Tuning an antibody Fv against a DUF2442 protein

The target is a DUF2442 domain-containing protein from Cellvibrio sp. PSBB006.

Target sequence: MPELSVKKAKHIKSHILDIEFSDGEHRLVDFAPFIFSVGHPDYERYKSESGFLTFKIEDGNLNWDDYTMIFPVEDLYSGKLAR

Starting heavy and light chains, each numbered sequentially: VH: DVQLQESGPSLVKPSQTLSLTCSVTGDPITKKTWSWIRKFPGNRLEYMGYVNRYDGGFYNPSLKSRISITRDTSKNQYYLDLNSVTTEDTATYYCANRSLKYWGQGTLVTVSA VL: DIVLTQSPATLSVTPGNSVSLSCRASQSIRRLLHWYQQKSHESPRLLIKFASSLVSGIPSRFSGSGSGTDFTLSINSVETEDFGMYFCQQAYSFGPTFGGGTKLEIK

Modelled complex:
């Protein structure tokens, strides 16, 4: 079975992305509950839209600031962003 | 291209502070996060911690009372201070970026009387 | 802490043969696992990101697989330049940890 990966991500508003996965499925994922609750200083930058939108798609996943913030692809797919 | 180079003493006596410098070239350190890692005899790797763009950091809990990682953006350098060393701190010390993609060459520090 | 257990500790192989190296995590880390090679007197070199993504410039004889707790690094047709230490590293938790390593040596 091919590994699930992120193909595209489109900013909708605030901290919500429409993510297209390698299986052709789309998910609307809201990152705000995680970003505003986690409390770690390294993630403070991502509370602003401009900081949040610095992600890149690399290695089939969303990557913020050289892996400073990253989520398992399976968690993006389910919409469950807990760690 | 980003290059990292460790410098500092190769021999430190027990109970002293081990102080190392990482010099970074090819990229400003100001807006990024920078790590220290060490490799013990016997090939065990230990992530020691990092300093971030806000001069905050993370320290491995096993080291947290003894370790300090700081930076000087005007010199494009960041530093490791490890207090109260023992022979168990003998290791090769590496500096690296946050993602552990770019590493220095490493410097062996021996702790002995 | 997430513990990574690598096995075997030492793997002896004749050049031209294929090998697989194991890394097992103490809890699920999804696919957030990286593989490194370290030769004597060198710094670690990143080979595989996210369990299976080959790093640009790394020979295609290297491949990675697995998810959850069980991960494998495979080397198809080992070459003399491949001998050295191999480490896995988890990127799931905030503080990364490394496996104890596998030494790949000539048989």
């Amino acid at each position: 079975m091919p590994e699930l990966s992120v193909k595209k991500a489109k900013h909708i508003k605030s901290h919500i992305l429409d993510i297209e996965f390698s299986d052709g499925e789309h998910r609307l994922v809201d990152f705000a509950p995680f970003i505003f609750s986690v409390g770690h200083p390294d993630y403070e930058r991502y509370k602003s839209e401009s900081g949040f939108l610095t992600f890149k798609i690399e290695d089939g996943n969303l990557n913020w600031d050289d892996y400073t913030m990253i989520f398992p692809v399976e968690d993006l797919y389910s919409g469950k962003l807990a760690r | 291209d980003v290059q990292l180079q460790e410098s500092g003493p190769s021999l430190v006596k027990p109970s002293q502070t081990l102080s190392l410098t990482c010099s970074v070239t090819g990229d400003p350190i100001t807006k990024k996060t920078w790590s220290w890692i060490r490799k013990f005899p016997g090939n065990r790797l230990e992530y020691m911690g990092y300093v971030n763009r806000y001069d905050g950091g993370f320290y491995n809990p096993s080291l947290k009372s003894r370790i300090s990682i700081t930076r000087d953006t005007s010199k494009n350098q960041y530093y490791l201070d490890l207090n109260s060393v023992t022979t168990e701190d003998t290791a090769t010390y590496y500096c690296a970026n946050r993602s552990l993609k770019y590493w220095g060459q490493g410097t062996l520090v021996t702790v002995s009387a | 802490d997430i513990v990574l257990t690598q096995s075997p500790a030492t793997l002896s192989v004749t050049p031209g043969n294929s090998v697989s190296l194991s890394c097992r995590a103490s809890q699920s880390i999804r696919r957030l696992l990286h593989w490194y090679q370290q030769k004597s007197h060198e710094s670690p070199r990143l080979l595989i990101k996210f369990a299976s993504s080959l790093v640009s410039g790394i020979p295609s004889r290297f491949s990675g697989s697995g998810s959850g707790t069980d991960f494998t690094l495979s080397i198809n047709s080992v070459e003399t330049e491949d001998f050295g230490m191999y480490f896995c590293q988890q990127a799931y938790s905030f503080g990364p940890t490394f496996g104890g390593g596998t030494k790949l040596e000539i048989k």

All structures and binding effects here are computed, not measured.

Would heavy p.Phe58His, in CDR-H2, make the binder better? Result: probably not; it looks far worse than the starting design, which remains the running best. Heavy Phe58 has no stable target contact, and the candidate cannot be placed reliably, so contacts do not explain the drop.

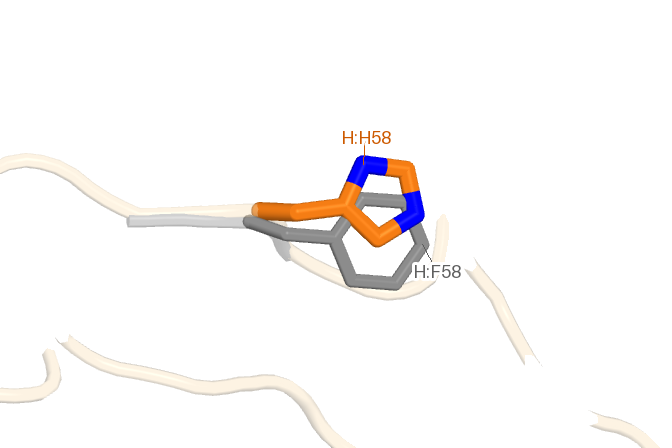
Heavy p.Phe58His overlaid on the earlier pose, with the old side chain gray, the new one orange and no target residue (blue elsewhere) near enough to draw. Throughout, dashed lines are the polar contacts of just the one model drawn; only those that persist from model to model count as bonds in the text.

Suppose heavy p.Tyr54Pro and heavy p.Arg98Phe are introduced together. What happens to binding? Result: it probably weakens greatly. Heavy Tyr54 grazes target Arg45, and heavy Arg98, in CDR-H3, grazes target Asp66 and Thr68. The candidate's placement is uncertain. Proline may distort CDR-H2, or the lost positive charge may matter.

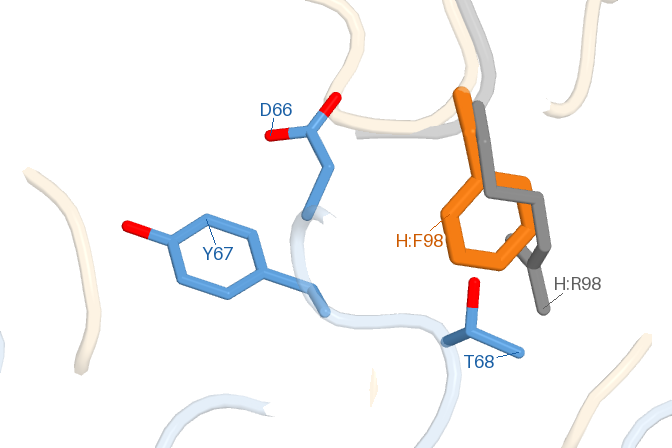
Heavy p.Arg98Phe overlaid on the earlier pose, beside target Asp66, Tyr67 and Thr68.

Heavy p.Tyr54Phe, light p.Leu32Phe and light p.Phe50Tyr: keep or toss? Result: toss; predicted binding worsens. Heavy Tyr54 only skims the target, but light Leu32 rests on target Pro72, and light Phe50 on target Asp59, Tyr67 and Ile70. No dependable complex emerges afterward. Added bulk may crowd this largely nonpolar patch, though no single swap can be blamed.

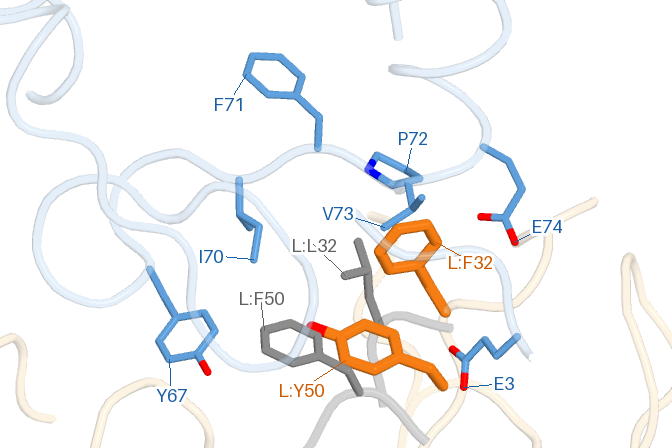
Light p.Phe50Tyr and p.Leu32Phe, near target Tyr67, Ile70 and Pro72.

Does heavy p.Ser99Glu bind more tightly or more loosely than the running best? Result: neither; it is predicted to bind about as well, and serine stays. Heavy Ser99 hydrogen-bonds to target Asp66, whereas glutamate bonds to target Tyr67. The binder shifts, gaining heavy-chain contacts and shedding light-chain ones, which may cancel out.

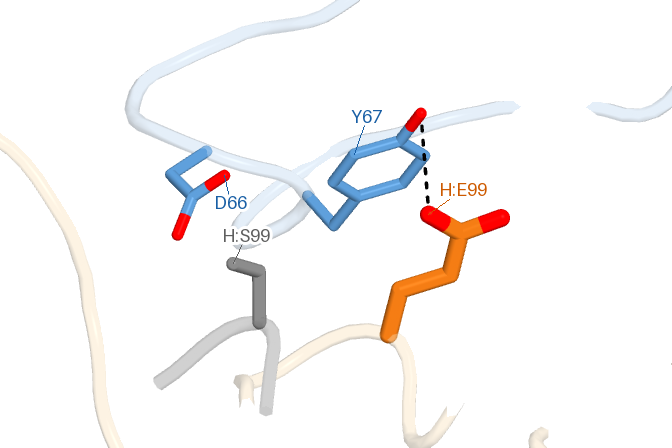
Heavy p.Ser99Glu, with target Asp66 and Tyr67.

Would light p.Lys49Leu make the binder better? Result: probably not; it looks worse. This framework lysine forms a salt bridge with target Asp59 and a hydrogen bond to target Tyr67. Leucine's hydrocarbon side chain can do neither, which may be why the candidate finds no convincing position.

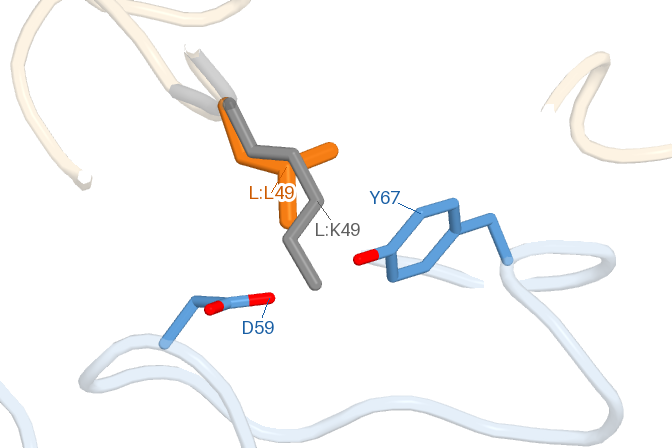
Light p.Lys49Leu overlaid on the earlier pose, beside target Asp59 and Tyr67.

Suppose heavy p.Asn97Asp goes into CDR-H3. What happens to binding? Result: it likely improves, and this becomes the running best. Asparagine hydrogen-bonds to target Asp66, while aspartate has no lasting contact. Heavy Ser99 also loses its bond to target Asp66 and its packing against target Tyr67, while light Phe50 picks up target Asn61. These contacts do not readily explain the gain.

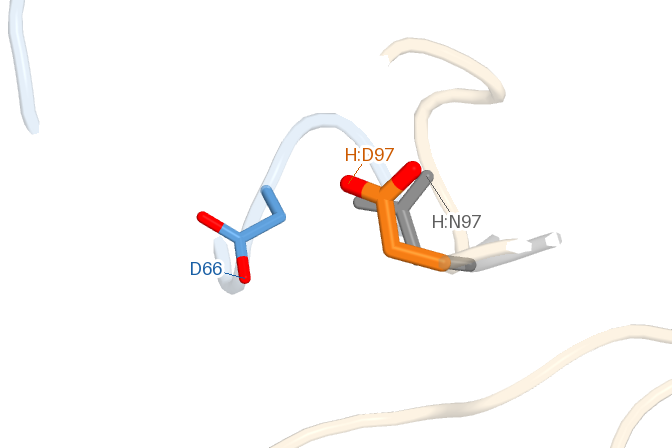
Heavy p.Asn97Asp, with target Asp66.

Heavy p.Thr33Pro, heavy p.Tyr54Gln and light p.Ala91Leu: keep or toss? Result: keep all three; predicted binding improves. Heavy Thr33 and light Ala91 hardly reach the target, whereas proline lies against target Asp65 and the longer leucine against target Tyr67. Heavy Ser99 bonds to target Asp66 again, although heavy Gln54 gives up tyrosine's current hydrogen bond to target Arg45. Fuller packing may help, but the credit belongs to the set.

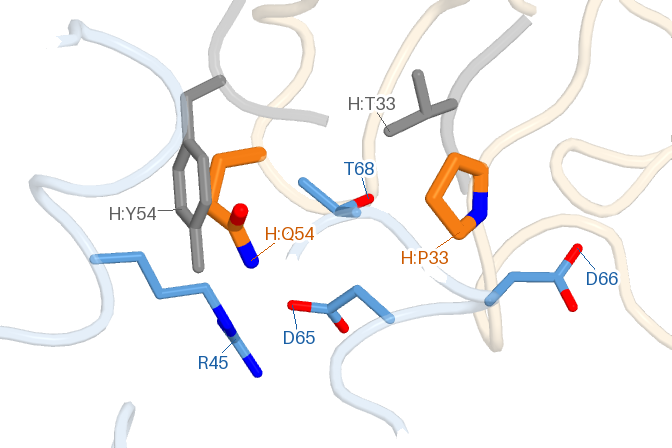
Heavy p.Thr33Pro and p.Tyr54Gln, with target Arg45, Asp65, Asp66 and Thr68.

Does heavy p.Ser99Asn hold the target more tightly or more loosely than the running best? Result: more loosely, by prediction. Serine bonds to target Asp66 and touches target Tyr67. Asparagine bonds to target Thr68 and the backbone of target Asp65 and Asp66, but both it and light Leu91 lose touch with target Tyr67. The new hydrogen bonds apparently do not repay the lost packing.

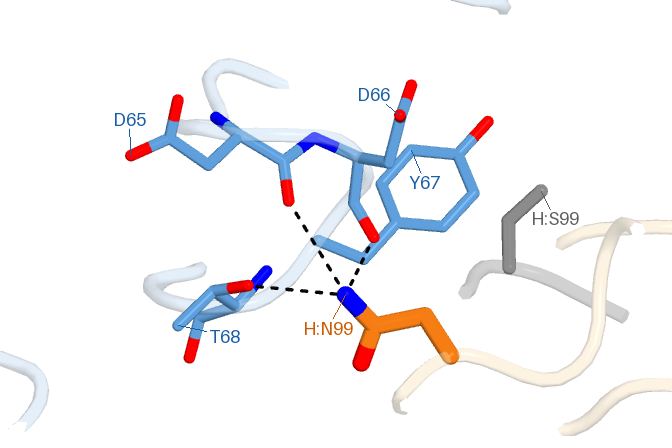
Heavy p.Ser99Asn, with target Asp65, Asp66, Tyr67 and Thr68.

Would light p.Arg31Ile, in CDR-L1, make the binder better? Result: probably not; it looks much worse. Arginine lies against target Glu3, and with isoleucine the complex is poorly defined. A long, positive side chain plausibly suits this acidic neighbour better than a branched, nonpolar one.

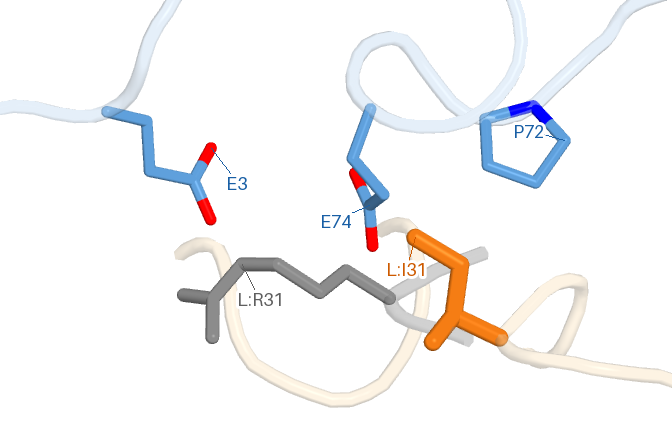
Light p.Arg31Ile, with target Glu3, Pro72 and Glu74.

Suppose light p.Tyr92Asp is introduced into CDR-L3. What happens to binding? Result: it probably weakens sharply. Tyrosine lies against target Pro72 and Arg83, with a backbone hydrogen bond to the latter. Aspartate gains a salt bridge to that arginine but loses the backbone bond and the proline contact. The ring's fit seems worth more than the charge pair.

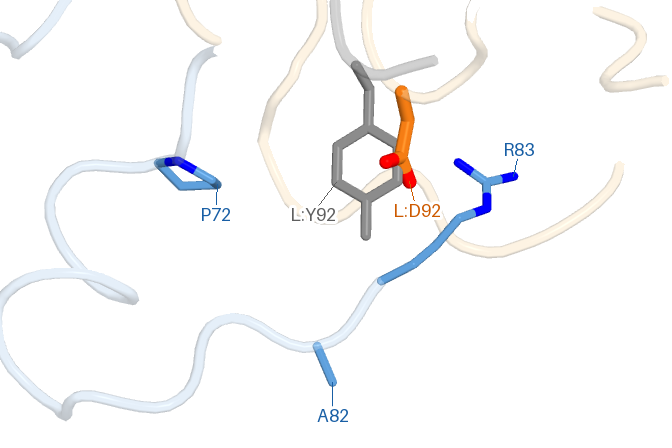
Light p.Tyr92Asp, with target Pro72, Ala82 and Arg83.

Heavy p.Lys32His with heavy p.Arg98Tyr: keep or toss? Result: toss; computed binding is far worse. Both original residues press against target Asp66, and the candidate has no trustworthy placement. Removing two positive charges beside an acidic loop is a plausible cause, though the swaps cannot be judged separately.

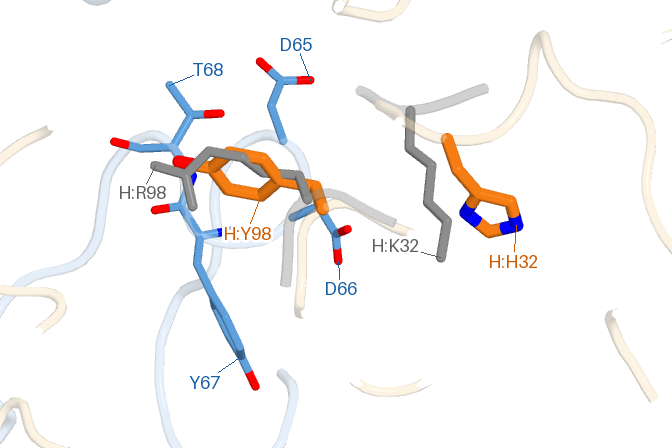
Heavy p.Arg98Tyr and p.Lys32His overlaid on the earlier pose, beside target Asp65, Asp66, Tyr67 and Thr68.

Does heavy p.Ser99Lys bind more tightly or more loosely than the running best? Result: more tightly, by prediction, so it carries forward. Lysine gives up serine's hydrogen bonds to target Asp66, still packs against target Asp66 and Tyr67, and reaches target Glu58 for a salt bridge. Length combined with positive charge probably supplies what glutamate and asparagine could not.

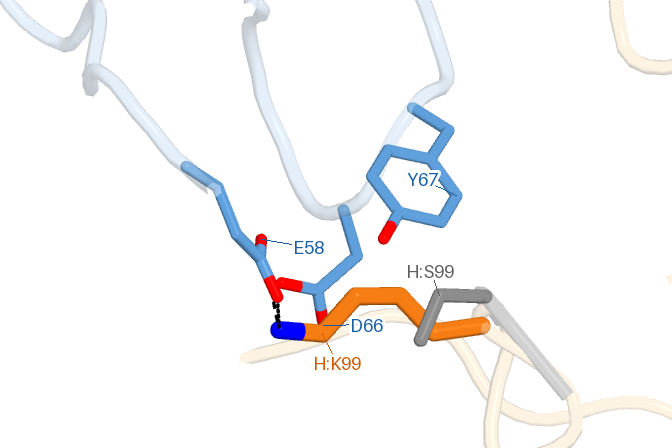
Heavy p.Ser99Lys, with target Glu58, Asp66 and Tyr67.

Would heavy p.Phe58His together with light p.Phe94Pro make the binder better? Result: probably, yes, and both join the running best. Heavy Phe58 only brushes target His40 and Asp42, whereas histidine hydrogen-bonds to that aspartate. Light Pro94 retains phenylalanine's contacts with target His40, Asp42 and Tyr43. The same histidine fares badly alone in the starting design, so its value seems to depend on the proline, the intervening swaps or both.

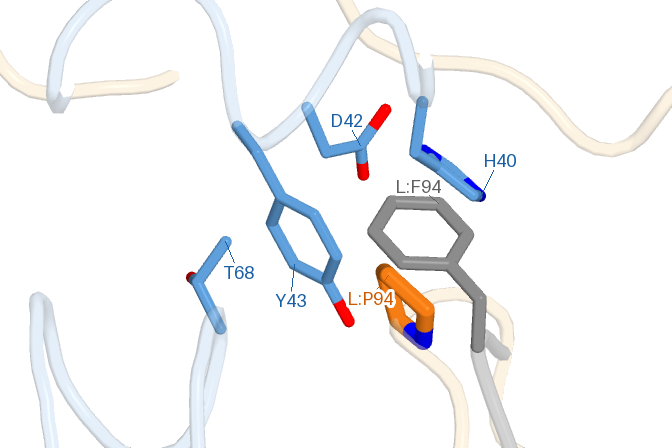
Light p.Phe94Pro, with target His40, Asp42, Tyr43 and Thr68.

Suppose light p.Arg30His is introduced. What happens to binding? Result: probably little change, and arginine stays. Histidine keeps the contact with target Pro72 but loses target Glu74 and the salt bridge to target Asp75, suggesting that this bridge adds little.

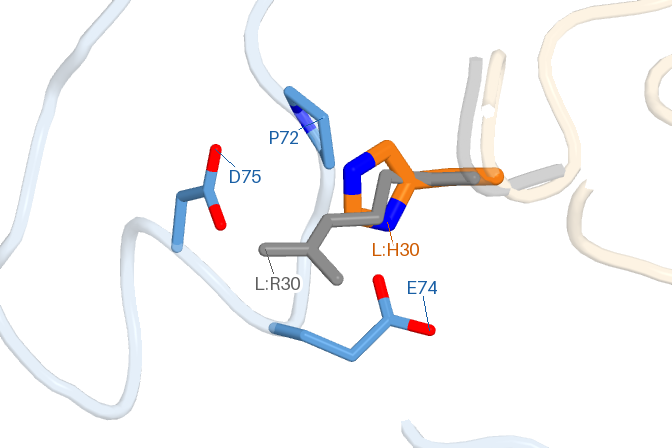
Light p.Arg30His, with target Pro72, Glu74 and Asp75.

Heavy p.Arg53Lys: keep or toss? Result: either; predicted binding is about the same, and the running best stands. Arginine pairs with target Asp65, while lysine keeps the charge without a persistent contact. This salt bridge also appears dispensable.

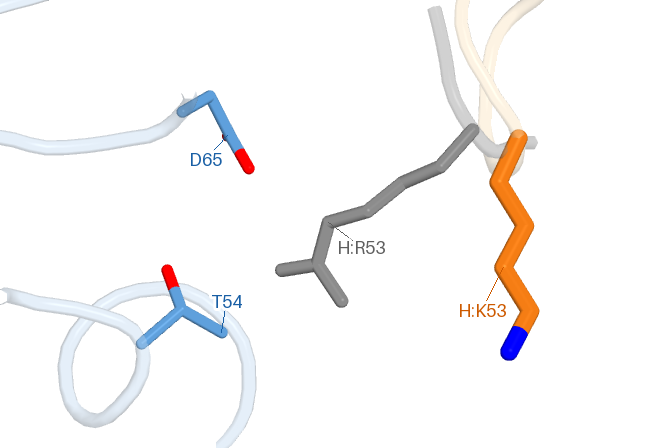
Heavy p.Arg53Lys, with target Thr54 and Asp65.

Does heavy p.Arg98Asn bind more tightly or more loosely than the running best? Result: far more loosely, as modelled. Arginine rests on target Asp66; the shorter, neutral asparagine finds no regular partner. The binder shifts, parting light Arg31 from target Glu3 and light Phe50 from target Asp59. Heavy Arg98 may therefore help seat both chains.

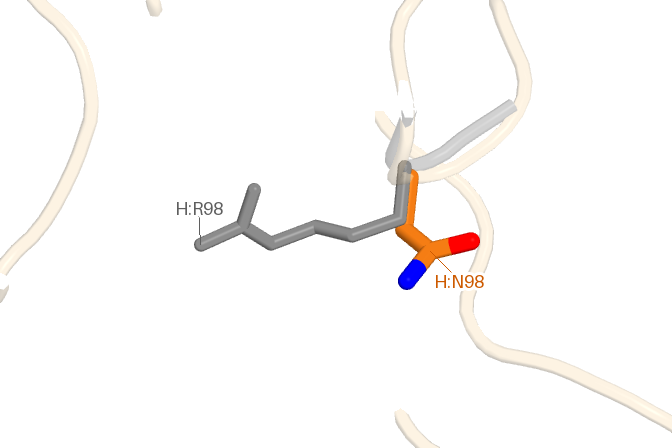
Heavy p.Arg98Asn, with the old binder overlaid on the new pose and no target residue near enough to draw.

Would light p.Arg31Phe make the binder better? Result: probably not; it looks far worse. Arginine now forms a salt bridge with target Glu3, and the candidate settles into no clear arrangement. An aromatic ring fails as isoleucine does, which points to a need for charge rather than bulk.

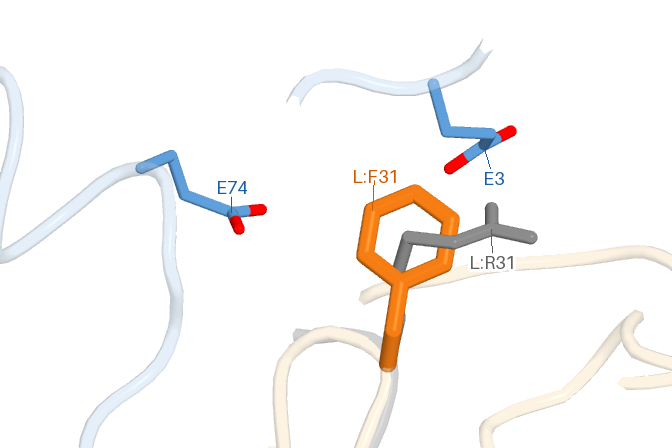
Light p.Arg31Phe overlaid on the earlier pose, beside target Glu3 and Glu74.

Suppose heavy p.Pro33Ser and light p.Lys49His are introduced. What happens to binding? Result: it probably weakens a great deal. Serine keeps proline's contact with target Asp66 and adds a backbone hydrogen bond, but histidine loses lysine's salt bridge to target Asp59. Some contacts with target Asp42 and Glu3 also disappear. The earlier leucine swap casts suspicion on losing light Lys49, without clearing the serine.

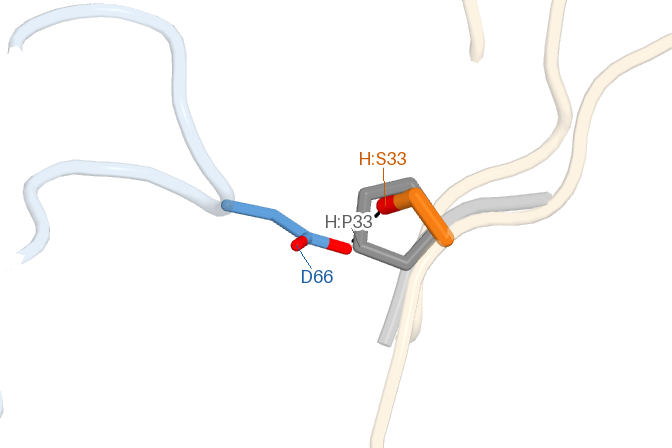
Heavy p.Pro33Ser beside target Asp66, with the old binder overlaid on the new pose.

The overall best carries heavy p.Thr33Pro, p.Tyr54Gln, p.Phe58His, p.Asn97Asp and p.Ser99Lys, with light p.Ala91Leu and p.Phe94Pro. It is predicted to bind far better than the start, through a confidently modelled interface.

Its sequence: VH: DVQLQESGPSLVKPSQTLSLTCSVTGDPITKKPWSWIRKFPGNRLEYMGYVNRQDGGHYNPSLKSRISITRDTSKNQYYLDLNSVTTEDTATYYCADRKLKYWGQGTLVTVSA VL: DIVLTQSPATLSVTPGNSVSLSCRASQSIRRLLHWYQQKSHESPRLLIKFASSLVSGIPSRFSGSGSGTDFTLSINSVETEDFGMYFCQQLYSPGPTFGGGTKLEIK

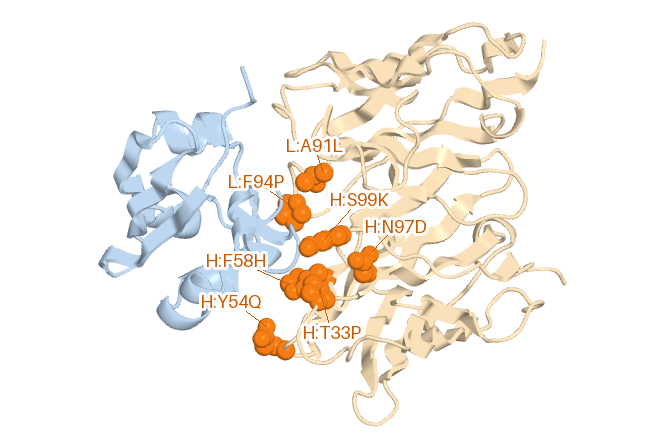
The whole final complex, with the target pale blue, the binder pale orange and side chains that differ from the start as orange spheres.

Against this target, the predictions favor long, positive side chains facing its acidic residues: heavy Arg98 at target Asp66, heavy Lys99 at target Glu58, light Arg31 at target Glu3 and light Lys49 at target Asp59. Charge is not a universal rule, since the salt bridges from light Arg30 and heavy Arg53 look optional, and aspartate is preferred to asparagine at heavy position 97.

They also favor nonpolar and aromatic packing over target Tyr67, Ile70 and Pro72, supplied by light Leu32, Phe50, Leu91 and Tyr92. The target helix bearing Asp42 and Arg45 takes hydrogen-bonding partners: heavy Tyr50 and His58 for the aspartate, and heavy Asn52 and Gln54 for the arginine. Heavy His58 is supported only in the later design, alongside light Pro94.

The predictions argue against neutral replacements for heavy Arg98, light Arg31 or light Lys49, and against trading packing on target Tyr67 or Pro72 for an extra hydrogen bond or salt bridge.